Designing a minibinder against an Arm DNA-binding domain

The target was an Arm DNA-binding domain-containing protein from Flavobacteriaceae.

Target sequence: MTSNAKIVLRKKPNKNGLYPLAIRISKNRHSNYHYIGHYIELEYWDEKNIRVRKSHPNAANLNNLLVKKLSEANKMLMDLQAEKTRFIIKSY

Starting binder sequence: SMTKAEQKALLDRLLAEMKAAVKIGSPEDMRRAKDLFDQIKNAILFSDLSYSTKVRFRDQLRAIVQ

Every structure and every effect on binding described here came from computation, not from experiment.

The first design combined the binder mutations F37N and S47L and ranked far lower than the start. Phe37, in the binder's second helix, had rested against the target's Glu83, Lys84 and Phe87, while Ser47, in a loop, only grazed target His34. The variant could not be placed reliably. A small polar asparagine probably could not replace the ring's broad surface, although neither mutation was tested alone.

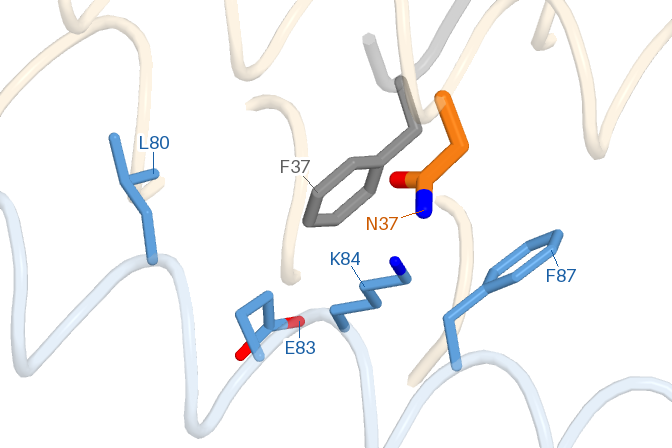
F37N, with the old side chain in gray, the new one in orange, and target Leu80, Glu83, Lys84 and Phe87 in blue. Only one of the repeated predictions is pictured each time, with dashes for its possible hydrogen bonds; some don't hold up in repeat predictions, and the text doesn't count them.

Together, F37N, D38N, L45I and Y51N were predicted to weaken binding greatly. Besides Phe37, they altered the binder's Asp38, which had formed a salt bridge with target Lys84; Leu45, which had lain on target Met76, Leu77 and Leu80; and Tyr51, which had covered target Glu72 and Met76. No dependable complex emerged, perhaps because a charge pair and much nonpolar surface went at once.

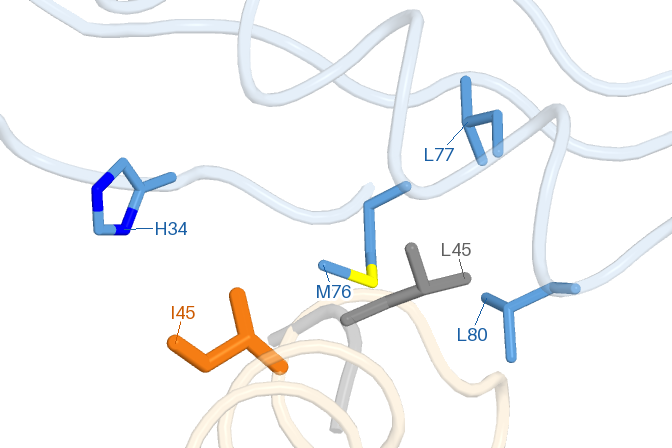
L45I beside target His34, Met76, Leu77 and Leu80.

With F46V and Y51F, the ranking stayed about level, and the start remained the best design so far. Binder Phe46 had touched Ile25 and Asn32 in the target's strands, whereas valine met Asn32 and Tyr33. In the binder's third helix, Phe51 kept the contacts with target Glu72 and Met76 and added Lys75, suggesting that the tyrosine hydroxyl was dispensable here.

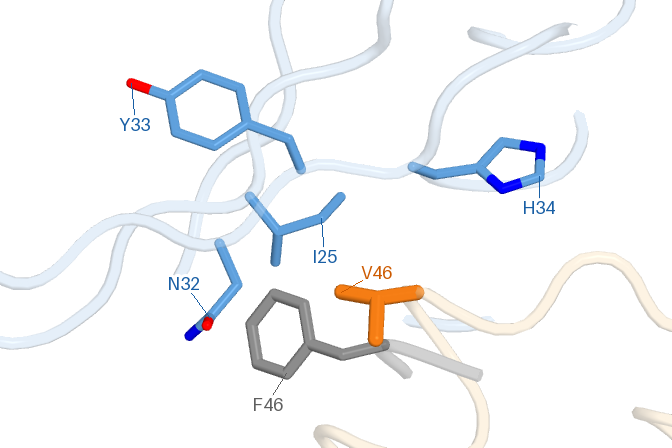
F46V with target Ile25, Asn32, Tyr33 and His34.

The pair F46M and V65E ranked lower. Binder Met46 still reached target Ile25. Val65 had leaned on target Phe87, and its replacement kept that contact but brought a negative charge near target Glu83. This repulsion, and the loss of the bridge from binder Asp38 to target Lys84, may have outweighed a new hydrogen bond to the backbone of target Arg86.

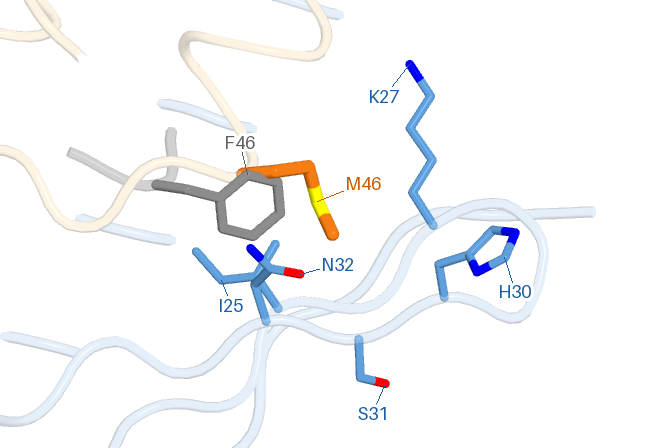
F46M among target Ile25, Lys27, His30, Ser31 and Asn32.

Combining F46M with R58K left predicted binding essentially unchanged. Methionine preserved the contacts with target Ile25 and Asn32, which pointed to V65E as the likelier problem in the previous design. Binder Lys58 lay along target Met76, Asp79 and Leu80 as arginine had. It lost the salt bridge to Asp79 but also escaped the like charge of target Lys75, and these effects may have cancelled.

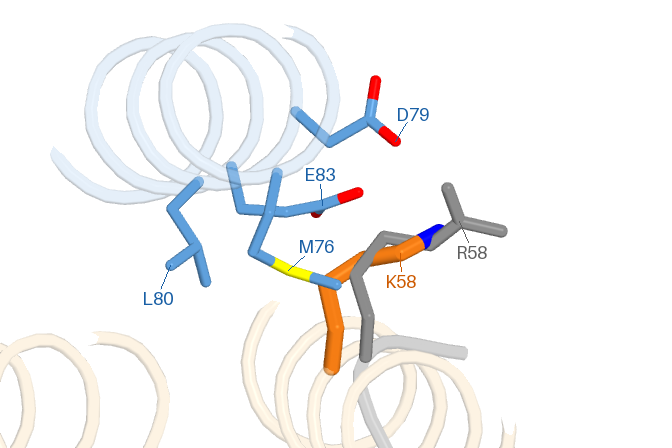
R58K next to target Met76, Asp79, Leu80 and Glu83.

D38L and R62E sent the design far down the ranking. Binder Asp38 had paired with target Lys84, and binder Arg62 with target Glu83, despite the nearby positive charge of target Arg86. The variant's position was uncertain, but removing one pair's charge and turning the other toward repulsion was a plausible cause.

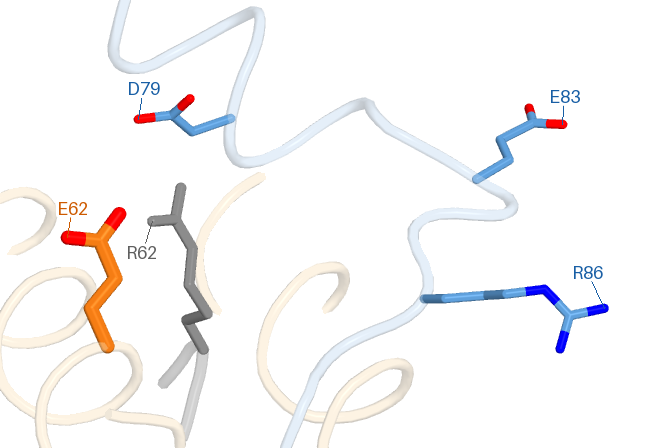
R62E with target Asp79, Glu83 and Arg86.

A large predicted weakening followed D38W, L45I, F46Y and R58E, and no trustworthy complex was found. Tryptophan could not form a salt bridge with target Lys84, and glutamate would have faced the negative target Asp79, formerly the partner of binder Arg58. The subtler changes at binder positions 45 and 46 could not be judged separately.

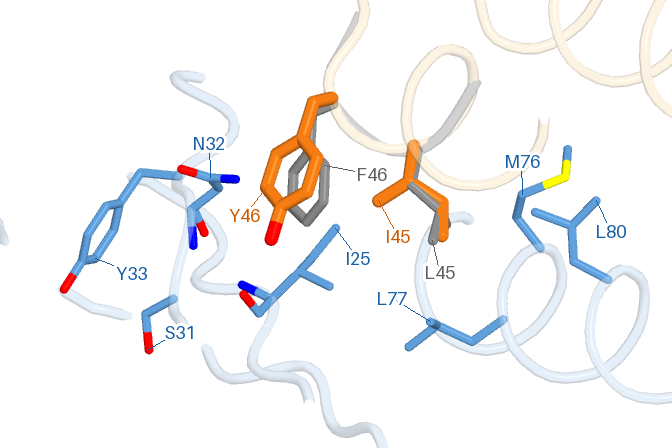
F46Y and L45I, laid onto the earlier design's pose, with target Ile25, Asn32, Met76 and Leu80.

N42S and S47Y were predicted to strengthen binding, and this became the best design so far. Binder Asn42 had made no lasting contact, but serine formed a hydrogen bond with target Lys27. Tyr47 only brushed target Asn32 and His34, yet its binder neighbors engaged more: Phe46 reached His30 and made a backbone hydrogen bond to His34, and Asp48 settled against His34. The gain may have come from a closer fit along the target's strands.

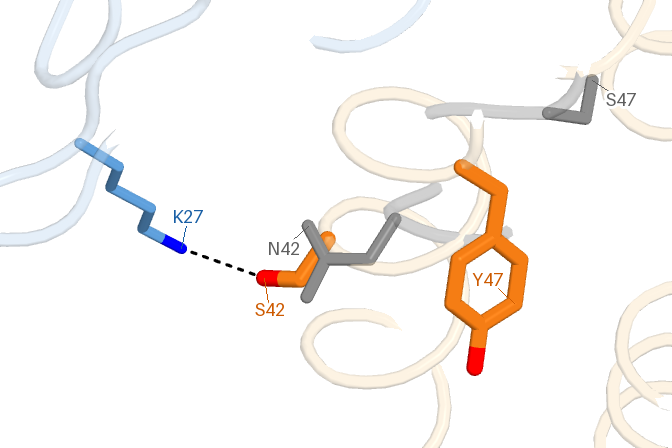
S47Y and N42S, with target Lys27.

The design carrying M30Q, Y47T, D48Q and Y51N ranked lower than this new best. Binder Met30 had touched target Phe87, while glutamine found no stable partner. Thr47 stayed marginal, and Gln48 hydrogen-bonded to the backbone of target Tyr33 and Tyr35. Binder Asn51 kept target Glu72 but lost Met76, as did binder Leu45. The new polar bonds apparently did not repay the lost nonpolar contact.

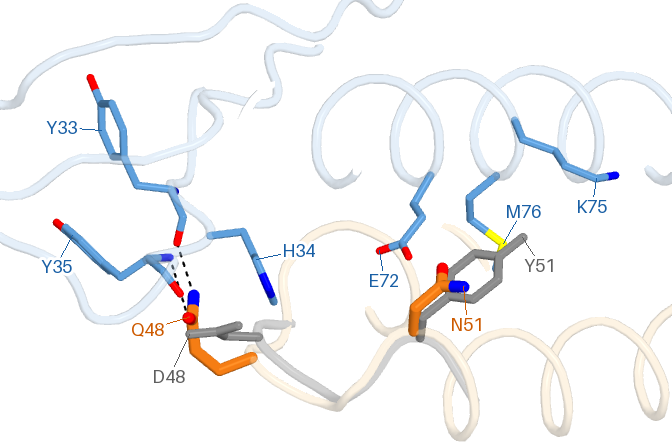
D48Q and Y51N with target Tyr33, His34, Tyr35, Glu72, Lys75 and Met76.

Introducing R31E and R58I was predicted to weaken binding. Binder position 31 made no sustained contact in either form. Ile58 still touched target Met76 and Leu80 but gave up the salt bridge to Asp79, and binder Ile44 and Leu45 slipped off Met76. Since Lys58 had lost that bridge without evident cost, the looser packing seemed the better explanation.

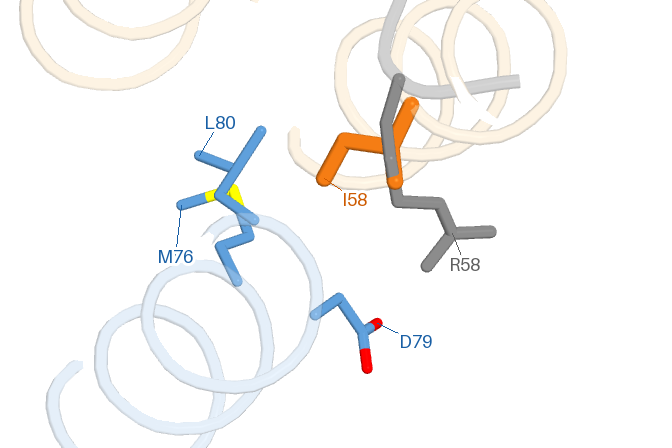
R58I beside target Met76, Asp79 and Leu80.

K41R with Y51L ranked far lower and gave no credible complex. Binder Lys41 had lain against target Leu80 and hydrogen-bonded to Gln81, while Tyr51 had covered target Glu72 and Met76. Arginine's bulkier tip or the missing ring could have been responsible, but the contacts did not settle which.

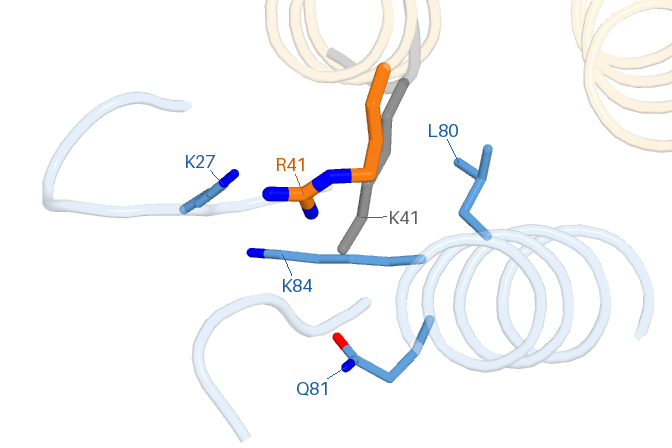
K41R with target Lys27, Leu80, Gln81 and Lys84.

M30I and L45M ranked higher and were both carried forward. Binder Met45 retained target Met76, Leu77 and Leu80 and also reached Ile25, so the longer, flexible chain spanned helix and strand. Ile30 left target Phe87 and only skimmed Ser91, while binder Ala33 regained contact with Phe87. Fuller nonpolar packing was a reasonable explanation.

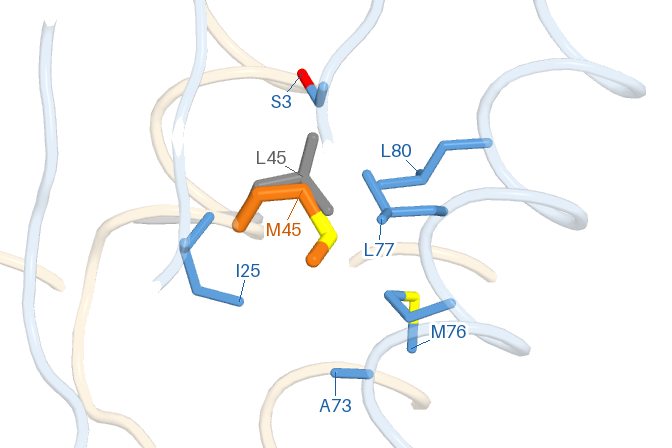
L45M among target Ser3, Ile25, Ala73, Met76, Leu77 and Leu80.

Next, P27E, K41S, M45L and R58I were predicted to strengthen binding, giving a new best design so far. Binder position 27 stayed off the interface. Ser41 kept target Leu80 but lost the hydrogen bond to Gln81. The restored Leu45 held target Ile25, Leu77 and Leu80, let go of Met76 and gained a backbone hydrogen bond to His34. Ile58 again sat on target Met76 and Leu80, but this time binder Arg62 took over the salt bridge to Asp79. That handover may explain why R58I, part of a lower-ranked design earlier, was tolerated here.

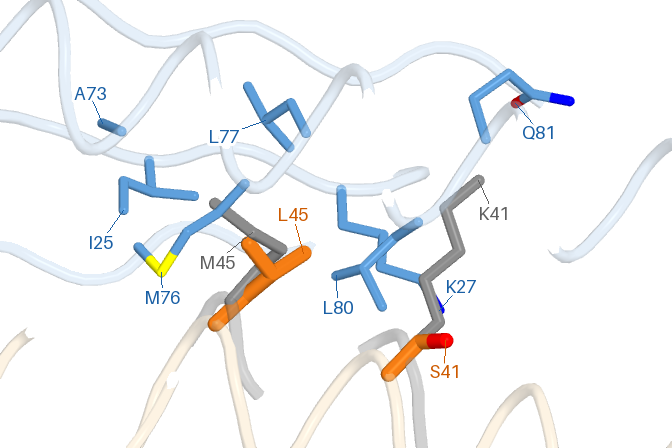
M45L and K41S with target Ile25, Lys27, Met76, Leu77, Leu80 and Gln81.

Predicted binding weakened sharply with K34L, F37A, I44K and Y51F, and the binder's placement became unreliable. Binder Lys34 had touched target Phe87 and hydrogen-bonded to Ser91, Phe37 had covered target Glu83 and Lys84, and Ile44 had grazed target Leu80. Because Y51F had been tolerated before, suspicion fell on the other mutations, especially the loss of the Phe37 ring.

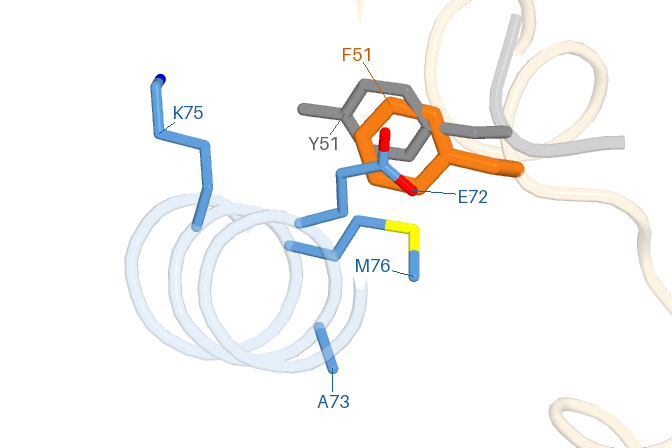
Y51F, laid onto the earlier design's pose, with target Glu72, Ala73, Lys75 and Met76.

F46W and Y51K also ranked far lower. Binder Trp46 kept target His30 and Asn32 but lost Ile25 and Lys27, and binder Leu45 left Ile25 too. Binder Lys51 stayed on target Met76 and gained a salt bridge with Glu72, while binder Arg62 lost its bridge to Asp79. Tryptophan may have been too large to sit by Ile25, although the contacts only partly explained so steep a fall.

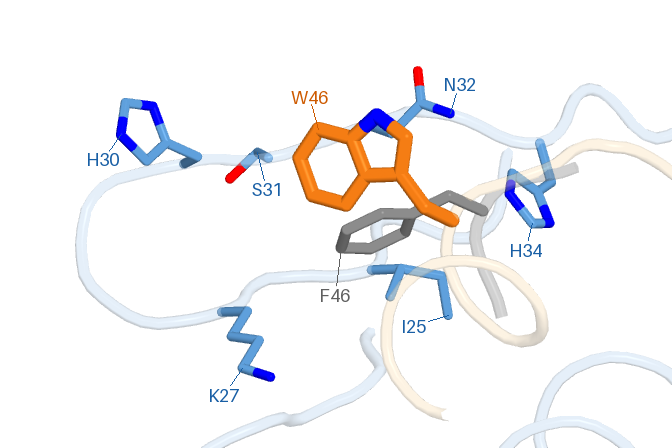
F46W among target Ile25, Lys27, His30, Ser31, Asn32 and His34.

The mutations V22P, S41P, Y47F and Q66K produced a large predicted weakening. Binder position 22, in the first helix, lost target Phe87, and position 47 lost its faint contact with His34. Pro41 still touched target Leu80, and Lys66 kept the backbone hydrogen bond to target Lys90, but binder Lys34 came away from Phe87 and Ser91. Proline lacks the amide hydrogen used in helical bonding, so both substituted helices may have been distorted.

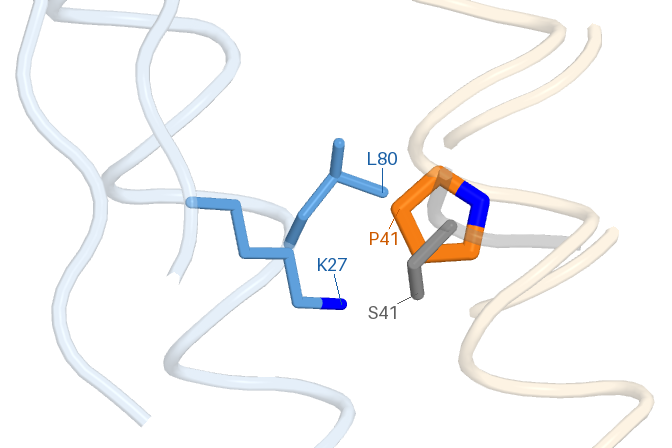
S41P with target Lys27 and Leu80.

With F37P and D38Y, the design ranked far lower and had no well-defined complex. The binder lost both the ring that had covered target Glu83 and Lys84 and the charge that had paired with Lys84, and proline probably disturbed its second helix as well.

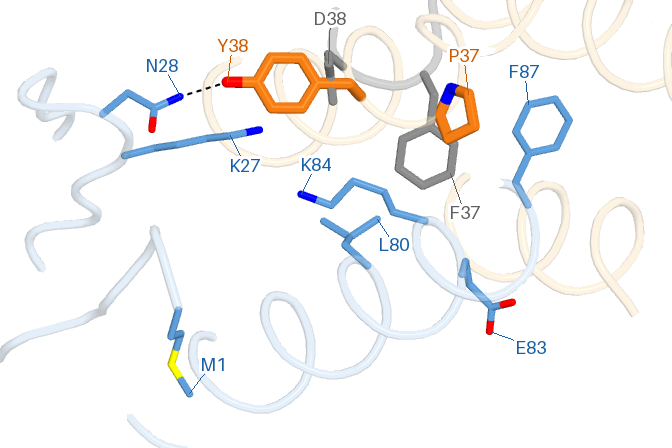
F37P and D38Y near target Lys27, Leu80, Glu83, Lys84 and Phe87.

The best design overall carried P27E, M30I, K41S, N42S, S47Y and R58I. It ranked far higher than the start, and its interface was predicted with confidence.

Final binder sequence: SMTKAEQKALLDRLLAEMKAAVKIGSEEDIRRAKDLFDQISSAILFYDLSYSTKVRFIDQLRAIVQ

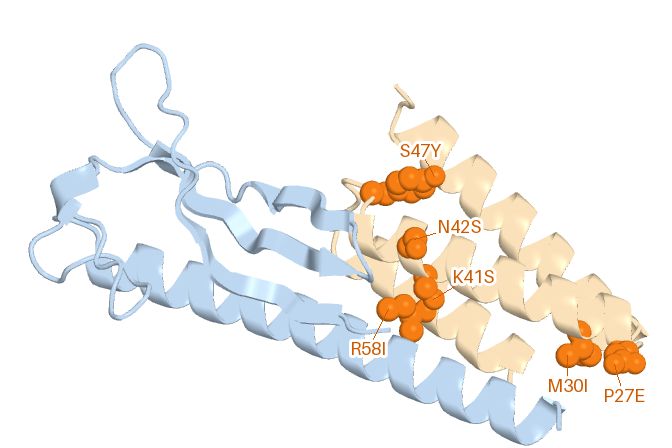
The final complex, with the target in pale blue, the binder in pale orange and the side chains that differ from the start as orange spheres.

For this target, the predictions favored nonpolar cover over its helical face. Binder Leu45 and Ile58 shared target Leu80, an aromatic ring at binder position 51 covered Met76, and binder Met18, Val22, Ala33, Lys34 and Val65 surrounded Phe87. Along the target's strands, they favored Ser42 bonding to Lys27, leucine or methionine at position 45 reaching Ile25, and phenylalanine at position 46, where valine and methionine had been tolerated early on. Charges were best kept complementary, with binder Asp38 facing target Lys84 and binder Arg62 facing Asp79 and Glu83.

Every design that replaced binder Phe37 or Asp38 ranked far lower, though always with several mutations at once. With the same caveat, the predictions argued against acidic side chains near target Asp79 and Glu83, larger rings at binder position 46, nonaromatic residues at position 51, and prolines within the binder's contacting helices.